How does a binder grip a surface made mostly of loops, where prolines, glycines and threonines offer few large side chains to hold? Such a site presents exposed backbone, small nonpolar patches and the occasional acid, and every polar group that a binder covers has to give up its water. The target here is a Barwin domain-containing protein from Tremella mesenterica, and the binder is a nanobody. All structures and binding outcomes below come from computation, not from measurement.

Target sequence: MISTQIIFIMLVTTAWAAPTKTIMERATHTGRGVWYLPGGTPGIPSGTPGTCGYTNTNQDLVVGLSPQLFPEDDFCGRTVVITNTNNNFTATAQVVNECTTFLCPSTDDIEMSTTLFTTLGGYLIFGTFPVIWNFE

Starting nanobody sequence: QVQLVESGGGLVQAGGTLKLSCAASGSISSFLRMAWYRQAPGKQRELVASIFLDGYLDYADSVKGRFTISKDNAENTLYLRMNSLKPEDTAVYYCKARAWVDGKSRAYWGQGTQVTVSS

Numbering runs sequentially along each chain and follows no antibody scheme. At the start, the nanobody's three binding loops, CDR1, CDR2 and CDR3, meet target loops around Thr51, Asp74 and Thr100, while its framework lies against a helical stretch from Pro67 to Pro71. Each design is made from the working design, the best so far, and compared with it.

## Design 1: position 98

Serine in place of the binder's Arg98 seems to hurt predicted binding badly. In CDR3, the arginine forms a salt bridge with the target's Asp74, rests against its Thr51 and hydrogen bonds to that threonine's backbone. Serine is uncharged and probably too short to do this work. The variant has no reliable docked structure, so its new contacts are unknown.

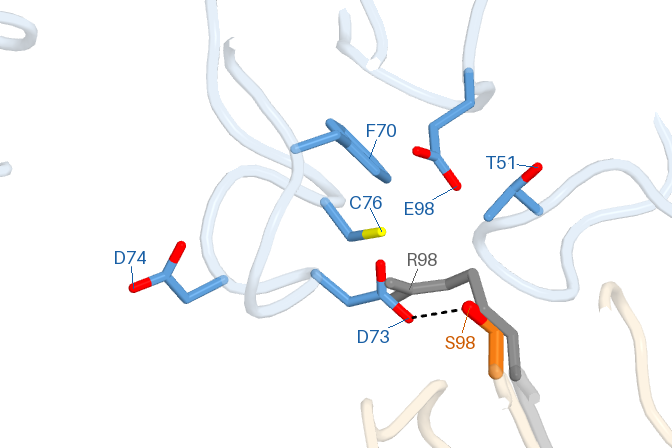
Serine in place of Arg98 near the target's Thr51 and Asp74, with the old side chain gray, the new one orange and target residues blue. Only one of the repeated predictions is pictured each time, with dashes for its possible hydrogen bonds; only those that persist from model to model count as bonds in the text.

## Design 2: position 98

Here is what glycine in place of Arg98 does to the binder: it sharply lowers predicted affinity. With no side chain, nothing at this position can reach the target's Asp74, and the loop may also become floppier. No dependable complex emerges, and the working design stays.

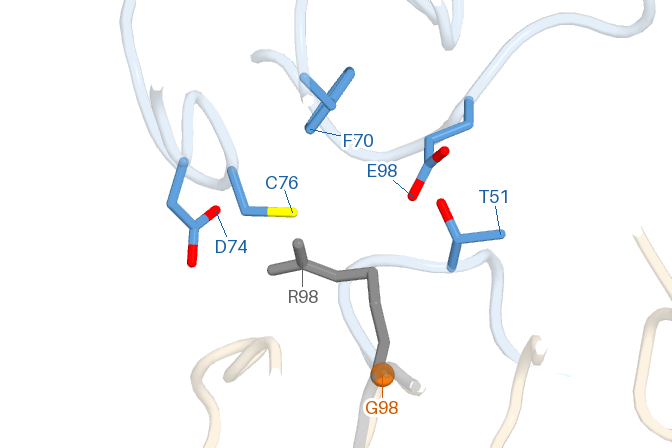
Glycine in place of Arg98, overlaid on the earlier pose near the target's Thr51 and Asp74.

## Design 3: positions 54, 59 and 98

Phenylalanine in place of Asp54, lysine in place of Tyr59 and asparagine in place of Arg98 together point to a large predicted affinity loss. In the binder's CDR2, Asp54 only grazes the target's Thr48, and Tyr59 uses its backbone to hydrogen bond to Thr101. The variant's placement is uncertain. Losing the arginine could be enough to explain the result, but the three effects cannot be separated.

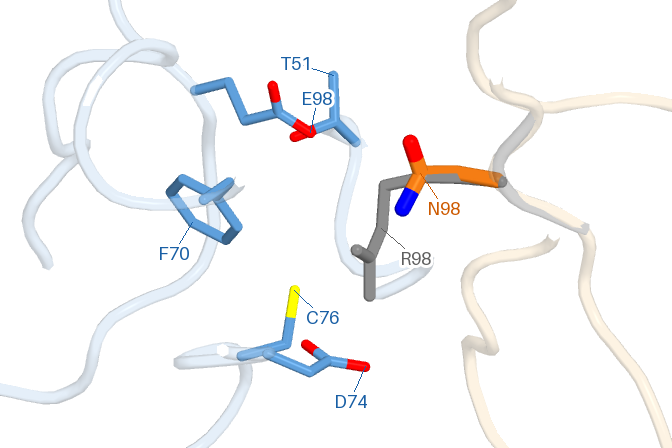
Asparagine in place of Arg98, overlaid on the earlier pose near the target's Thr51 and Asp74.

## Design 4: position 58

The binder with phenylalanine in place of Asp58 is expected to bind far less tightly than the working design. This CDR2 aspartate sits against the target's Thr100 and Thr101, hydrogen bonding to both the backbone and the side chain of Thr101. A phenyl ring cannot make those bonds and needs more room, which may be why no convincing complex forms.

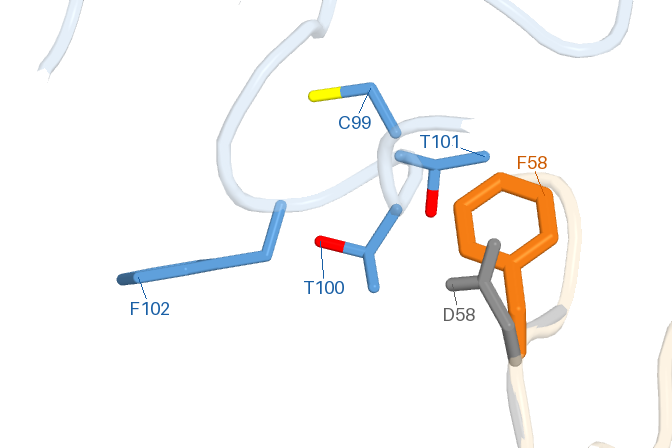
Phenylalanine in place of Asp58, overlaid on the earlier pose beside the target's Thr100 and Thr101.

## Design 5: positions 56, 58 and 98

Phenylalanine in place of Tyr56, tyrosine in place of Asp58 and serine in place of Arg98 seem to weaken modelled binding severely. The binder's Tyr56, in CDR2, leans on the target's Thr100, which phenylalanine could plausibly do too. However, the other substitutions remove the side chains that engage the target's Thr101 and Asp74. The docking is unresolved, and the effect at position 56 remains unknown.

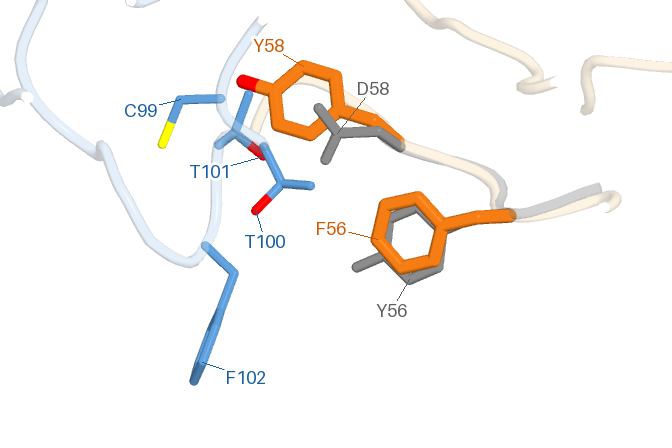
Tyrosine in place of Asp58 and phenylalanine in place of Tyr56, overlaid on the earlier pose by the target's Thr100 and Thr101.

## Design 6: position 105

Aspartate in place of the binder's Ser105 lowers predicted affinity steeply. The CDR3 serine hydrogen bonds to the backbone of the target's Thr51 and nestles against Cys52. Aspartate is larger, lacks a hydroxyl donor and brings negative charge toward the target's Asp74. Any of these could matter, and there is no trustworthy structure to distinguish them.

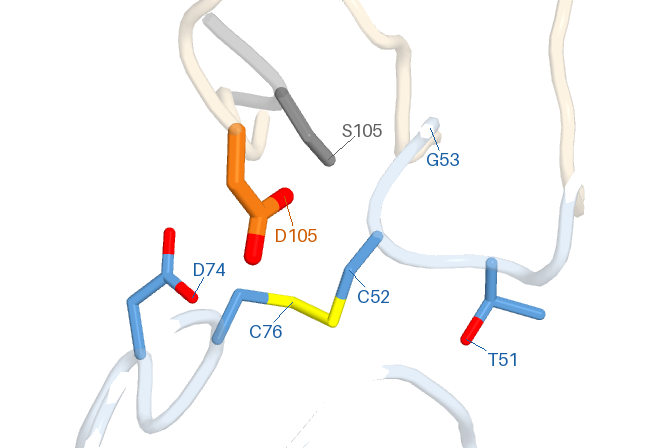
Aspartate in place of Ser105, overlaid on the earlier pose near the target's Thr51, Cys52 and Asp74.

## Design 7: position 58

Glutamate in place of the binder's Asp58 signals a major loss of computed affinity. The charge is unchanged and the side chain is just one methylene longer, yet the variant finds no clear placement. The hydrogen bonds to the target's Thr101 apparently depend on where the carboxylate sits, so charge alone is insufficient.

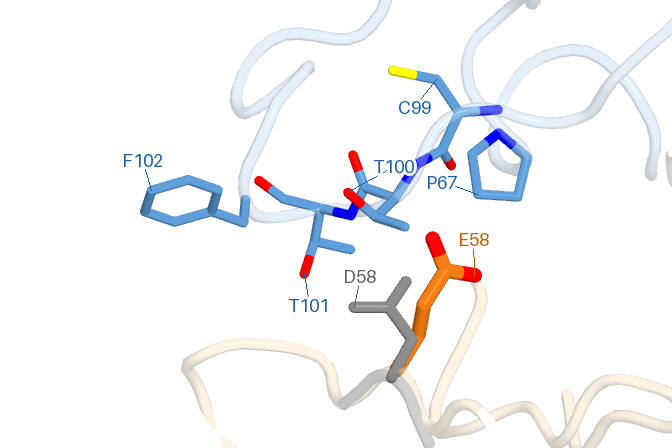
Glutamate in place of Asp58, overlaid on the earlier pose beside the target's Thr100 and Thr101.

## Design 8: position 32

With aspartate in place of Leu32, the binder is predicted to hold the target much more weakly than the working design does. The CDR1 leucine covers the target's Pro49, Thr51 and Gly53. That patch offers no positive charge to compensate a buried carboxylate, so a nonpolar side chain probably suits it better. The new complex is too uncertain to inspect.

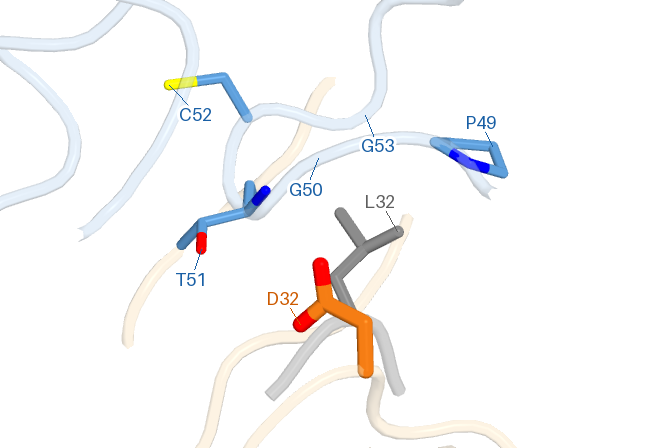
Aspartate in place of Leu32, with the target's loop from Pro49 to Gly53.

## Design 9: position 105

Arginine in place of the binder's Ser105 appears very damaging to predicted binding, and leaves no reliable docked structure. Both charges have now fared poorly here, so repulsion from the target's Asp74 cannot be the whole explanation. More likely, the space beside the target's Thr51 and Cys52 suits a small, neutral hydrogen bonding group.

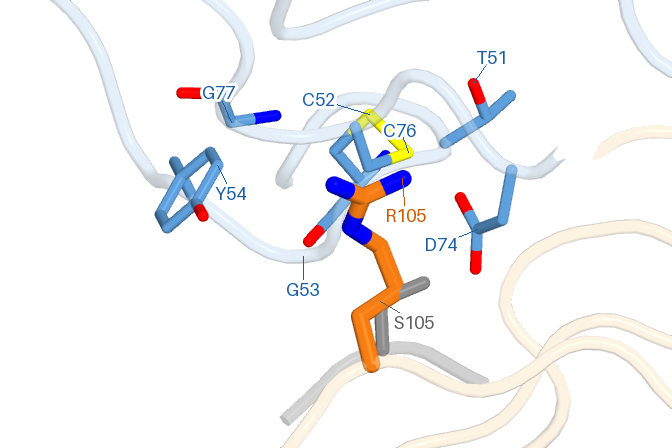
Arginine in place of Ser105, overlaid on the earlier pose near the target's Thr51, Cys52 and Asp74.

## Design 10: position 58

Tryptophan in place of the binder's Asp58 cuts modelled affinity drastically. The indole cannot reproduce the carboxylate's bonding to the target's Thr101, and no credible complex results. Every replacement so far at this position is larger than aspartate, consistent with a close fit. The starting nanobody is still the working design.

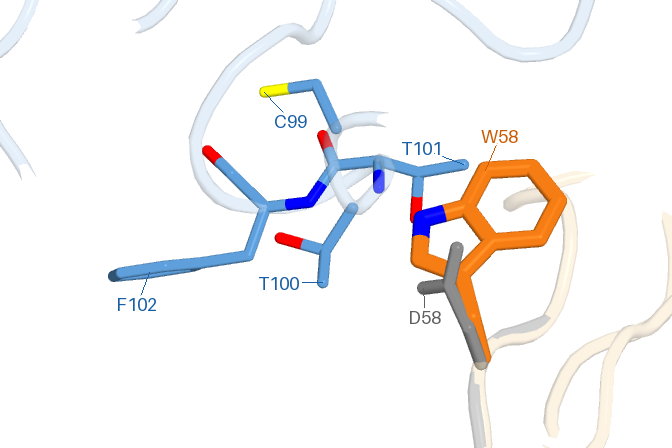
Tryptophan in place of Asp58, overlaid on the earlier pose beside the target's Thr100 and Thr101.

## Design 11: position 54

Phenylalanine in place of the binder's Asp54, this time alone, registers as a predicted affinity gain. The aspartate only brushes the target's Thr48, and the ring makes no persistent target contact, so the contacts do not explain the improvement. Removing an unpaired charge from the interface rim may help. This substitution, whose benefit was hidden in design 3, enters the working design.

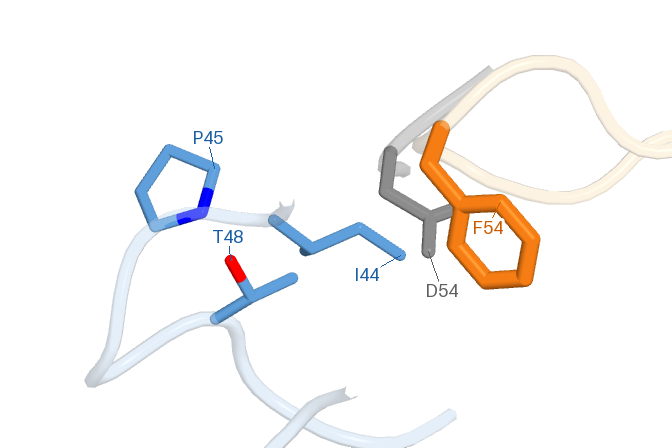
Phenylalanine in place of Asp54, near the target's Ile44, Pro45 and Thr48.

## Design 12: position 52

The variant with tyrosine in place of the binder's Phe52 is expected to bind more tightly than the working design. In that design, the CDR2 phenylalanine rests on the target's Thr100. Tyrosine keeps this contact, also meets Thr51, and hydrogen bonds to the backbone of the target's Glu98 and Cys99. The likely advantage is a hydroxyl that satisfies exposed backbone while the ring stays in place.

Elsewhere, the binder's Arg98 trades packing on the target's Thr51 for Cys76, its Leu53 leaves the target's Pro49, and its Tyr59 loses the bond to Thr101. Tyr52 is carried forward alongside Phe54.

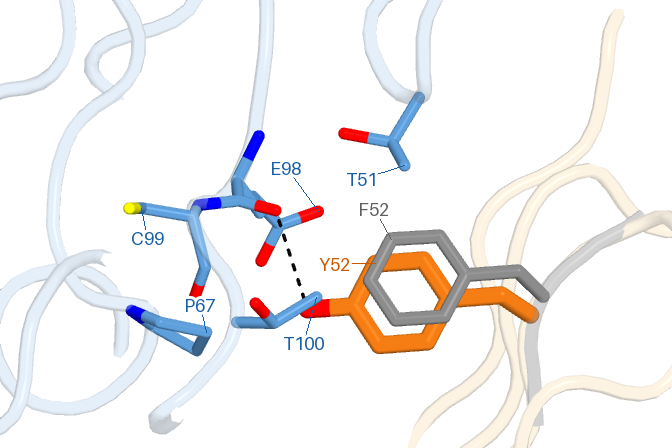
Tyrosine in place of Phe52, among the target's Thr51, Glu98, Cys99 and Thr100.

## Design 13: position 98

Isoleucine in place of the binder's Arg98 seems to harm computed binding greatly. The arginine now forms salt bridges with the target's Asp74 and Glu98 and lies against Cys76. Isoleucine offers nonpolar bulk but nothing for the acids, and its complex is poorly defined. Filling the space is apparently no substitute for reach and positive charge.

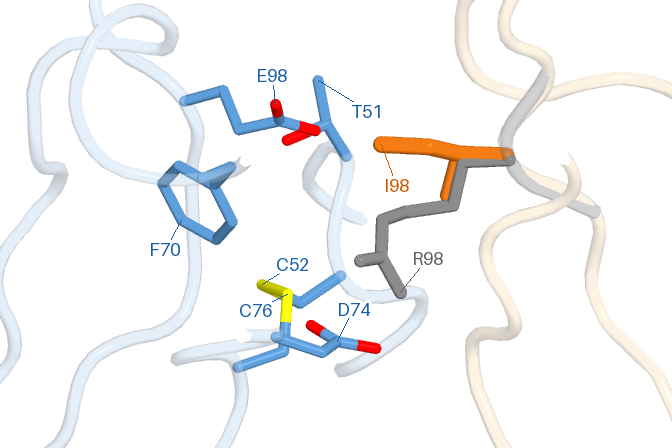
Isoleucine in place of Arg98, overlaid on the earlier pose near the target's Asp74, Cys76 and Glu98.

## Design 14: positions 33, 53 and 100

Isoleucine in place of Arg33, asparagine in place of Leu53 and leucine in place of Trp100 together raise the binder's predicted affinity. In CDR1, Arg33 touches the target's Thr51 and Pro67 and forms a salt bridge with its Glu98. Isoleucine gives up the bridge and the proline contact but still packs against Thr51 and Glu98.

In CDR2, Leu53 scarcely reaches the target's Thr48, whereas asparagine hydrogen bonds to the backbone of Pro49. In CDR3, Trp100 rests on the target's Gly53, which leucine only skims. The binder's Phe54 also loses a contact it had acquired with the target's Thr48. The new hydrogen bond may outweigh these losses, but no substitution can be credited separately. All three join the working design.

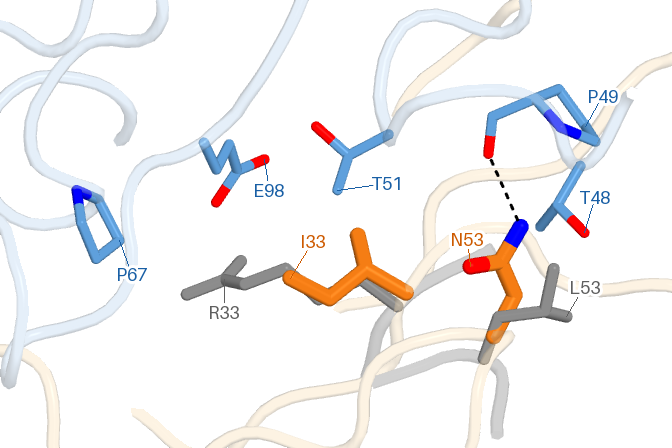
Isoleucine in place of Arg33 and asparagine in place of Leu53, near the target's Pro49, Thr51 and Glu98.

## Design 15: position 98

Serine in place of Arg98, now in the updated binder, points to a large drop in predicted affinity. It removes the salt bridge with the target's Asp74 and the side chain lying on Cys76, and the docking again becomes uncertain. The changes elsewhere do not appear to make this arginine dispensable.

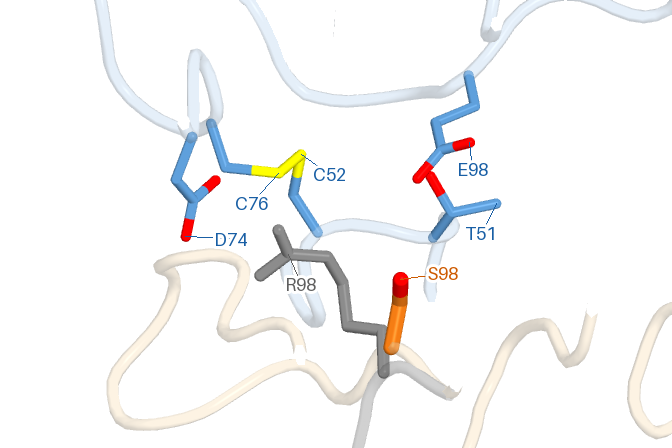
Serine in place of Arg98, overlaid on the earlier pose near the target's Asp74 and Cys76.

## Design 16: positions 32, 52 and 58

The binder with phenylalanine in place of Leu32, serine in place of Tyr52 and asparagine in place of Asp58 is expected to bind far more weakly than the working design. Phenylalanine may crowd the target's Pro49 loop. Serine probably cannot reach the target backbone from Glu98 to Thr100, as tyrosine does, and asparagine swaps an acceptor for a donor beside Thr101. With three changes and no dependable complex, the cause stays open.

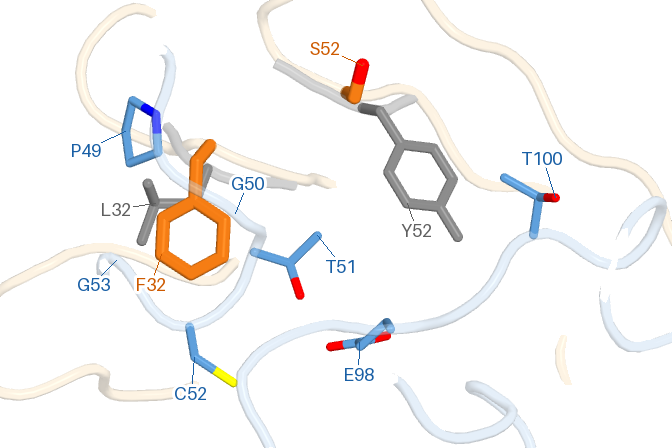
Phenylalanine in place of Leu32 and serine in place of Tyr52, overlaid on the earlier pose near the target's Pro49, Thr51 and Thr100.

## What this target wants

Design 14 is the best overall, with a confidently modelled interface and far better predicted binding than the start. It carries Ile33, Tyr52, Asn53, Phe54 and Leu100.

Final nanobody sequence: QVQLVESGGGLVQAGGTLKLSCAASGSISSFLIMAWYRQAPGKQRELVASIYNFGYLDYADSVKGRFTISKDNAENTLYLRMNSLKPEDTAVYYCKARALVDGKSRAYWGQGTQVTVSS

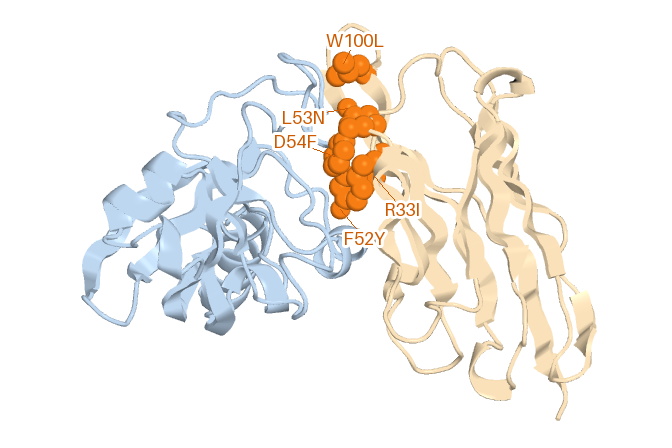
The final complex, with the target pale blue, the binder pale orange and side chains that differ from the start as orange spheres.

The predictions favor keeping four binder side chains. Position 98 needs a long, positive arginine for the target's Asp74, and position 58 a short carboxylate for Thr101. Position 105 suits a small serine, which in the final model bonds to the backbone of the target's Cys52. Position 32 suits a nonpolar leucine over the target's Pro49, Thr51 and Gly53.

They also favor pairing with exposed target backbone, most clearly through the binder's Tyr52 and possibly through Asn53, which is supported only together with Ile33 and Leu100. Phenylalanine is preferred to aspartate at binder position 54 and ends up against the target's Ile44. The target's Glu98 finishes in a salt bridge with the binder's Lys96. Framework residues Tyr37, Arg45, Leu47 and Trp109 hold the target's Pro67, Gln68 and Pro71, though no design tests them.

On the binder, the predictions argue against shorter, uncharged residues at 98, larger ones at 58 even with the same charge, larger charged ones at 105, and an acid at 32.